# Mutations at the interface between a minibinder and UPF0175

The target is the bacterial protein UPF0175.

Target sequence: MMMQTYEVKIQIPQEVIINLHKSAKDVVEDIKQQAAIRYYKKRVLSLGKASELAGMNRLEFIDYLRFNDEVIFDCTEEELVEIRNDSLMLEKILE

Starting minibinder sequence: SFRELLELEAIWADLRRRAREKWEASGGAEEERALYEIVKRQYSYVSEQVVYQARKRGLSPAELERERARVQ

All structures and binding effects described here are computational predictions, and none has been measured experimentally.

## The two binder helices and their contacts

The first variant, L15E + E48R, alters both binder helices. In the starting design, which serves as the baseline, Leu15 of helix 1 rests against the target's Ser87, Leu90, Glu91 and Leu94, while Glu48 of helix 2 forms a salt bridge with the target's Arg66. The variant is inferior by the score and yields no reliable model of the complex. Either mutation could be responsible, since Glu15 would bring negative charge to a largely nonpolar patch beside the target's Glu91, and Arg48 would face another arginine.

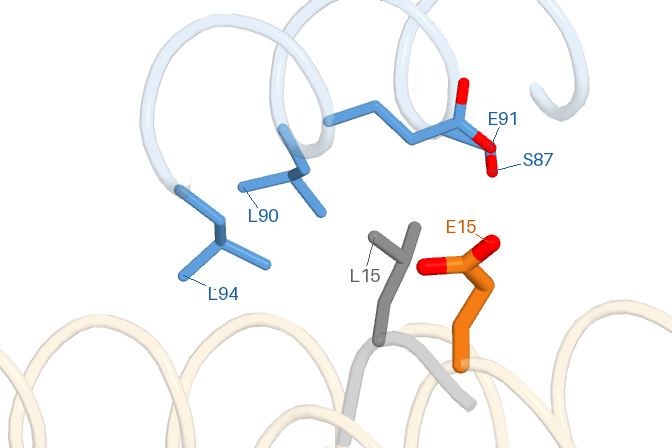
L15E is shown with target residues Ser87, Leu90, Glu91 and Leu94, with the old side chain in gray, the new one in orange and the target's residues in blue. Dashes in these pictures mark polar contacts in a single prediction; the text goes by what most predictions agree on, which may be fewer bonds.

I11Y + L15N replaces the same leucine together with the binder's Ile11, which only grazes the target's Arg84 and Ser87. This pair also scores as inferior, and its position on the target is uncertain. A small polar asparagine would probably cover the target's leucines poorly, although the added bulk of Tyr11 may contribute.

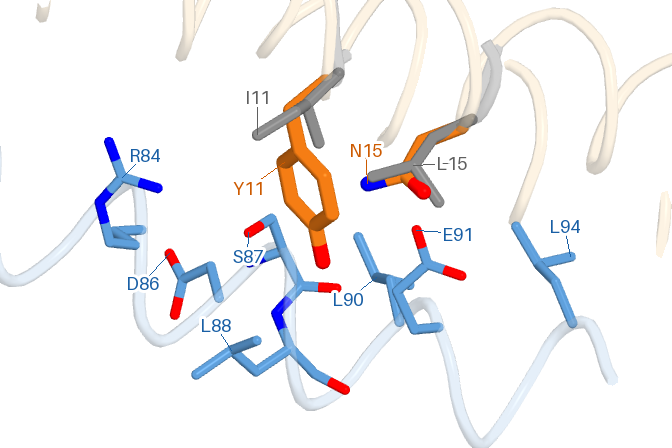
I11Y + L15N is laid onto the baseline pose, near target residues Arg84, Ser87, Leu90, Glu91 and Leu94.

E4N removes a charge near the start of helix 1, where Glu4 lies against the target's Leu80, pairs with its Arg84 and sits close to the like-charged Glu77. The score is essentially unchanged. Asn4 retains only a light contact with Arg84, and elsewhere the binder loses Arg41's packing on target Asp63 and Gln42's hydrogen bond to target Arg58. Relief of the repulsion may offset the lost attractions.

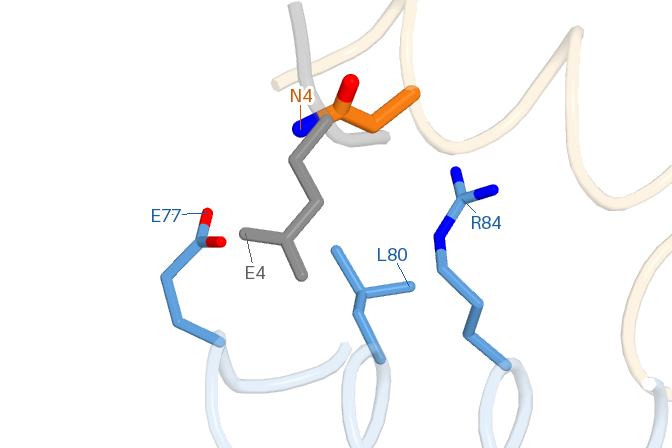
E4N is shown with target residues Glu77, Leu80 and Arg84.

In S44A + Y45K, the binder's Ser44 scarcely reaches the target's Arg66, whereas Tyr45 occupies a pocket formed by the target's Leu47, Ile62, Ile72, Cys75 and Ile83. By the score the variant is inferior, and no dependable binding mode emerges. Placing a charged lysine in a hydrophobic pocket is the likelier cause, but the mutations are not tested separately.

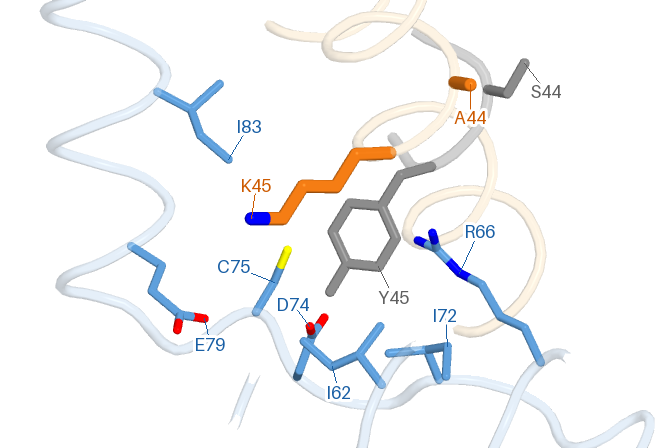
S44A + Y45K is shown with target residues including Ile62, Arg66, Ile72, Cys75 and Ile83.

L15F puts an aromatic ring where the binder's leucine meets the target's Ser87, Leu90, Glu91 and Leu94. The result is level with the baseline. Phe15 covers the same residues, although the binder's Ala19 and Arg41 cease to pack against target Leu94 and Asp63, respectively. Taken with the glutamate and asparagine variants, this suggests that position 15 needs hydrophobic surface but gains little from extra size.

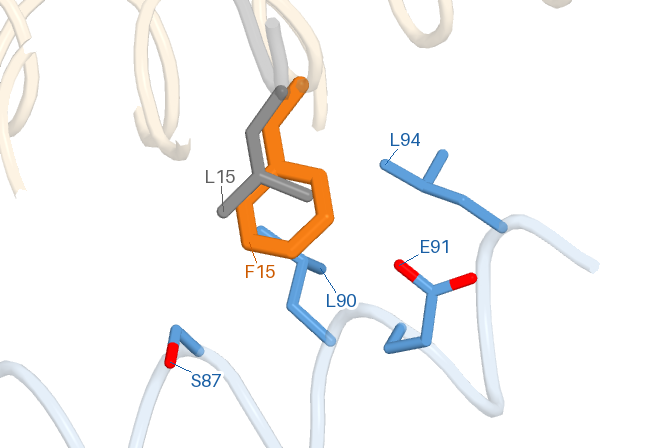
L15F is shown with target residues Ser87, Leu90, Glu91 and Leu94.

Q42I changes a helix 2 glutamine that hydrogen-bonds to the target's Arg58 and leans on its Leu59. Again the score hardly distinguishes variant from baseline. Ile42 keeps the Leu59 contact but cannot form the hydrogen bond, which therefore seems dispensable. The starting design remains the baseline.

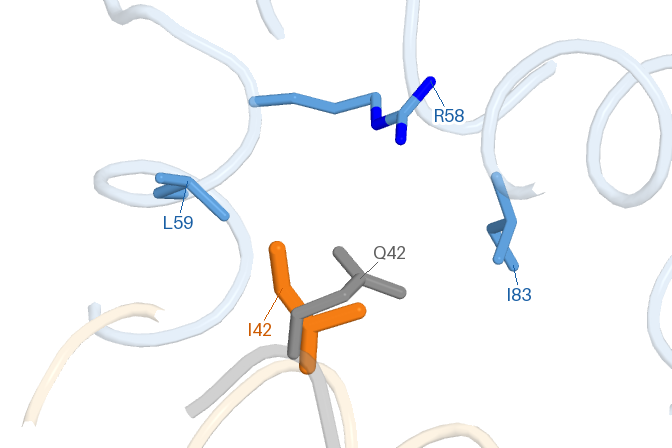
Q42I is shown with target residues Arg58, Leu59 and Ile83.

## Around the target's C-terminal helix

L35I exchanges one isomer for another in helix 2, where Leu35 lies at the fringe of the target's Leu90, Ile93 and Leu94. The variant is superior by the score and becomes the baseline. Ile35 touches those residues just as lightly, and the binder's Arg18 stops packing against Leu94, so the contacts do not explain the gain.

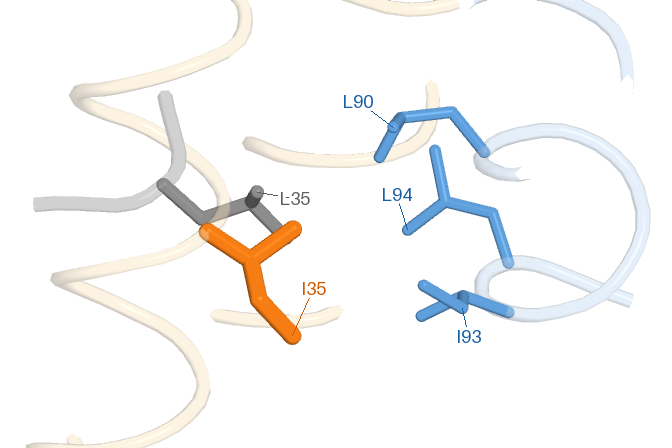
L35I is shown with target residues Leu90, Ile93 and Leu94.

A19W introduces the largest side chain in place of a helix 1 alanine that sits against the target's Leu94. It proves inferior by the score, and the complex is no longer modelled with confidence. A site close enough for a methyl group to reach the target probably has no room for an indole ring.

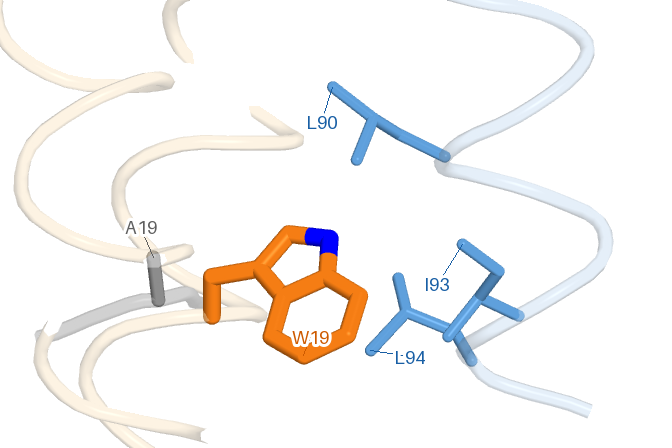
A19W is shown with target residues Leu90, Ile93 and Leu94.

## The hydrophobic pocket and its polar rim

I35L + Y45F restores the binder's original leucine beside the target's Leu90, Ile93 and Leu94, and removes the hydroxyl from Tyr45 in the pocket. The combination is inferior by the score. Leu35 remains peripheral, and Phe45 keeps the pocket contacts except for target Ile72. The binder's Arg18 regains target Leu94, while its Gln42 loses contact with target Ile83. Undoing the earlier favorable mutation could account for the decline, so the effect of Phe45 is unresolved.

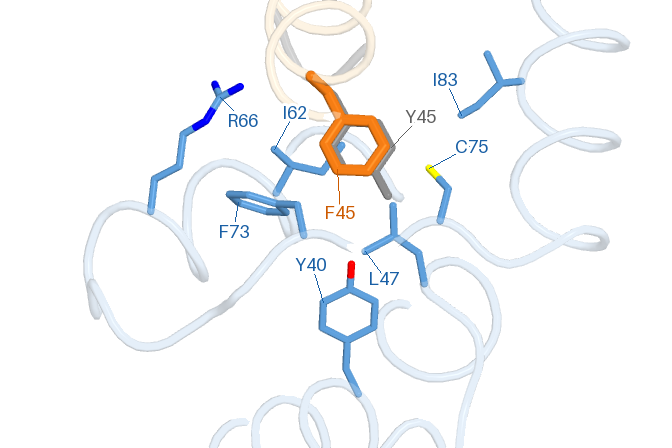
Y45F is shown with target residues including Leu47, Ile62, Phe73, Cys75 and Ile83.

R41H + K56R changes two helix 2 residues that form salt bridges, Arg41 with the target's Asp63 and Lys56 with its Asp74. The score marks this variant as inferior. Arg56 preserves the bridge to Asp74, but His41 makes no persistent contact with the target. Histidine is shorter than arginine and mostly neutral, so the missing Asp63 bridge is the more plausible cause, though it is not isolated.

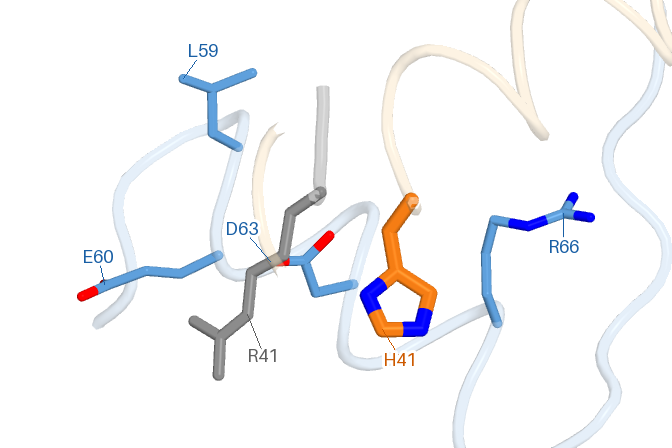
R41H is shown with target residues Leu59, Glu60, Asp63 and Arg66.

Y45F + Y52R pairs the same pocket mutation with replacement of the binder's Tyr52, which lies against the target's Asp74. This variant is superior by the score, and both mutations are carried forward. Phe45 now reaches the full pocket, including Ile72, while Arg52 forms a salt bridge with Asp74 and a hydrogen bond to the Ile72 backbone. Elsewhere, the binder's Leu8 gains contact with target Leu80, its Glu4 loses the bridge to target Arg84, and its Val46 leaves target Ile83. A positive charge suits this acidic loop, but the credit belongs to the pair.

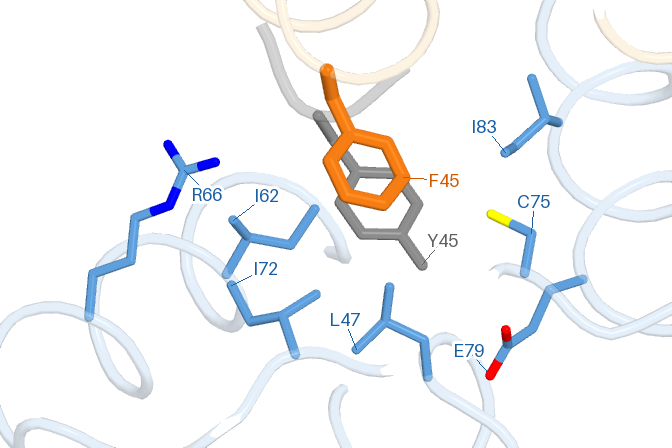
Y45F is shown with target residues including Leu47, Ile62, Ile72, Cys75 and Ile83.

## The helical face and the loop beside it

W12V greatly shrinks a helix 1 residue that spreads over the target's Ile83, Asp86, Ser87 and Leu90. The score rates it superior, and it joins the baseline. Val12 merely brushes Ser87, but other contacts shift. The binder's Ile35 and Ile38 now meet target Ile93 and Leu90, respectively, and its Lys22 bonds to the backbone of target Leu94. Meanwhile the binder's Leu8 loses target Leu80, its Leu15 loses target Leu90, and its Asp14 no longer lies near the like-charged target Glu91. Removing the tryptophan may let helix 2 settle closer, which suggests that a residue with extensive contacts can still be an obstacle.

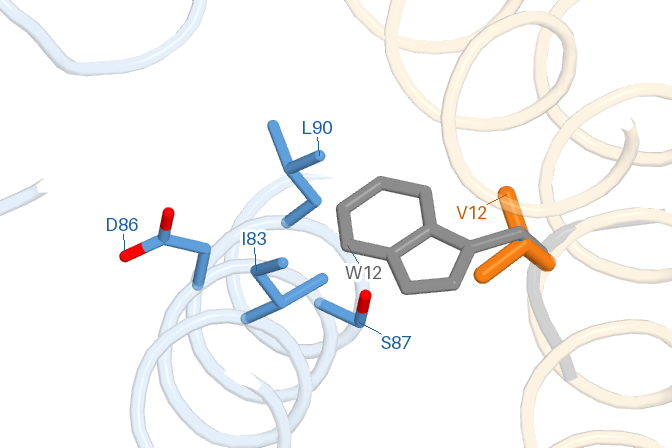
W12V is shown with target residues Ile83, Asp86, Ser87 and Leu90.

Q49L replaces a helix 2 glutamine that lies along the target's Asp74 and Cys75 and hydrogen-bonds to the Cys75 backbone. The variant is far inferior by the score, with no credible placement on the target. Leucine is similar in size but has no amide, so it would probably cover the loop's polar backbone without satisfying it.

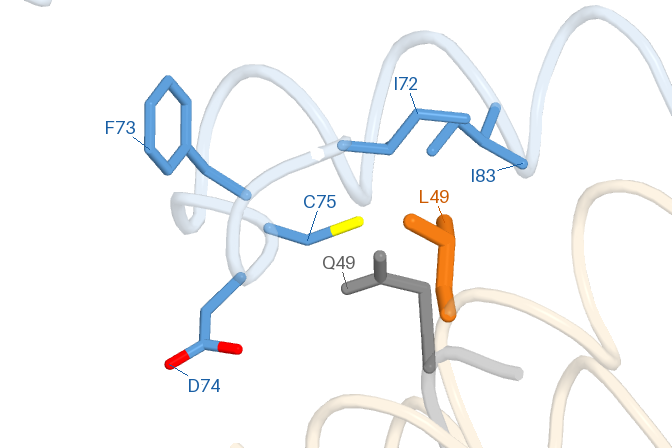
Q49L is shown with target residues Ile72, Phe73, Asp74, Cys75 and Ile83.

F45L substitutes an aliphatic side chain for the binder ring that contacts the target's Leu47, Ile62, Ile72, Cys75 and Ile83. It too scores as greatly inferior, and the predicted complex becomes unreliable. Hydrophobicity alone appears insufficient. Tyrosine and phenylalanine both span this pocket, whereas the shorter leucine would likely leave part of it empty.

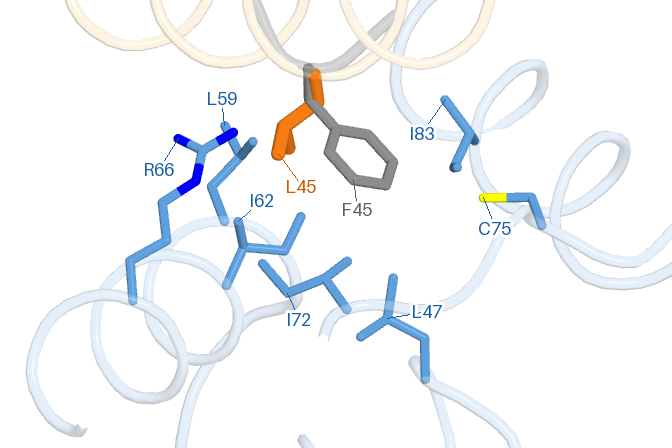
F45L is laid onto the baseline pose, among target residues including Leu47, Ile62, Ile72, Cys75 and Ile83.

R52M removes the charge from the binder residue that pairs with the target's Asp74 and bonds to its Ile72 backbone. By the score it is inferior by a wide margin, and no well-defined complex is predicted. Methionine is long and flexible but can reproduce neither interaction, which supports an important role for Arg52 in this baseline. Since the earlier tyrosine permitted a defined complex, charge is unlikely to be an absolute requirement.

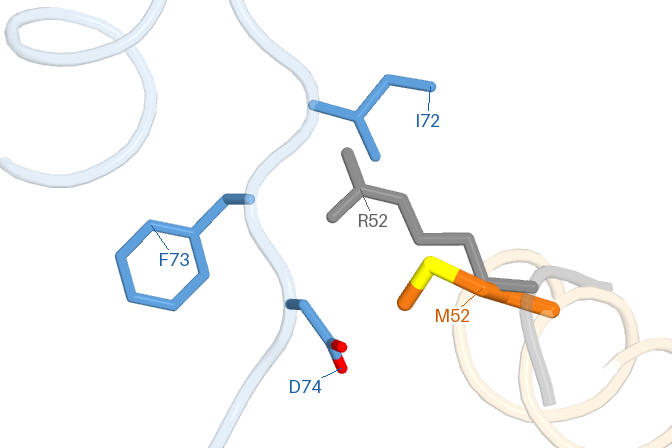
R52M is shown with target residues Ile72, Phe73 and Asp74.

S1H + Q42Y alters the binder's N-terminal serine, whose backbone bonds to the target's Glu77, and its Gln42, which by now hydrogen-bonds to the target's Ser87 and Ile83 backbone. The variant is superior by the score and is adopted as the baseline. His1 both hydrogen-bonds to Glu77 and rests against it. Tyr42 lies across the target's Leu59, Ile83, Asp86 and Leu90 and hydrogen-bonds to Asp86, taking up much of the surface that the binder's Trp12 once covered. A ring with a polar tip plausibly suits this mixed patch, where isoleucine earlier brought no gain, but either mutation may contribute.

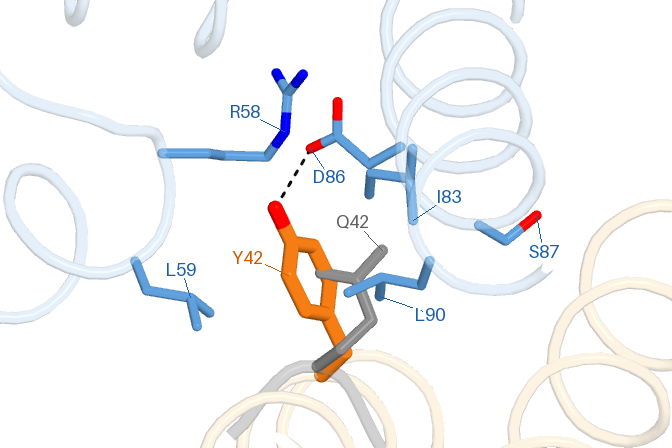
Q42Y is shown with target residues including Leu59, Ile83, Asp86 and Leu90.

V39Y + Q53R enlarges two helix 2 residues: Val39, which contacts the target's Leu90, and Gln53, which hydrogen-bonds to its Asp74. The score places this variant far below the baseline, which is retained. Tyr39 meets the target's Leu90 and Leu94 and bonds to the backbone of Leu90 and Glu91, while Arg53 trades Asp74 for the Cys75 backbone. However, the binder's Phe45 loses target Leu47, its Leu8 loses target Ile83, and its Arg41 no longer bonds to the backbone of target Leu59. One or both larger side chains may displace the binder from its central contacts.

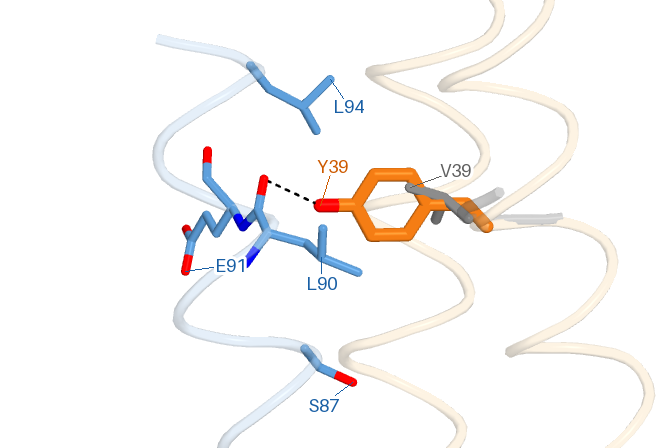
V39Y is shown with target residues Ser87, Leu90, Glu91 and Leu94.

## The interface as a whole

The best design carries S1H + W12V + L35I + Q42Y + Y45F + Y52R. It is far superior to the starting design by the score, and its interface is predicted with confidence.

Final minibinder sequence: HFRELLELEAIVADLRRRAREKWEASGGAEEERAIYEIVKRYYSFVSEQVVRQARKRGLSPAELERERARVQ

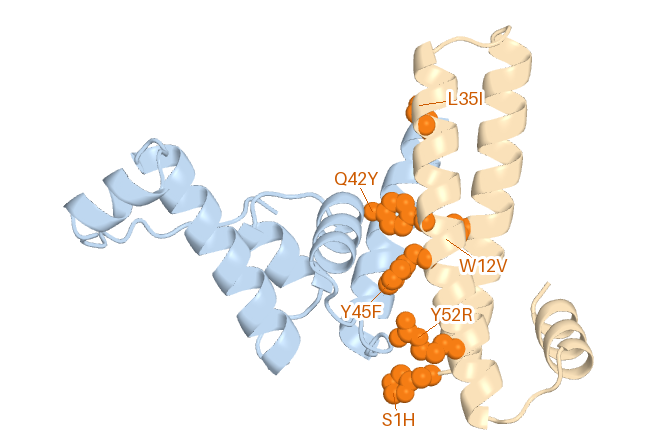
The final complex is shown with the target in pale blue, the binder in pale orange and the side chains that differ from the start as orange spheres.

The predictions favor an aromatic residue at binder position 45, filling the pocket of target Leu47, Ile62, Ile72, Cys75 and Ile83. The adjoining target loop calls for polar partners, chiefly the binder's Gln49 for its backbone and Arg52 for Asp74, accompanied by Gln53 and Lys56. The binder's Arg41 and Glu48 complement target Asp63 and Arg66, although the evidence for keeping them comes only from paired mutations.

Along the target's C-terminal helix, the models favor leucine or phenylalanine at binder position 15, compact residues at 12, 19 and probably 39, and isoleucine at 35. Tyr42 is favored in combination with His1, its ring covering nonpolar target surface while its hydroxyl reaches Asp86.

The changes to avoid, on these predictions, are a smaller or charged residue in the pocket, purely nonpolar replacements at binder positions 49 and 52, polar residues at 15, and added bulk where the helices already fit closely. New local contacts appear to be of little use if they disturb the fit of the rest of the binder.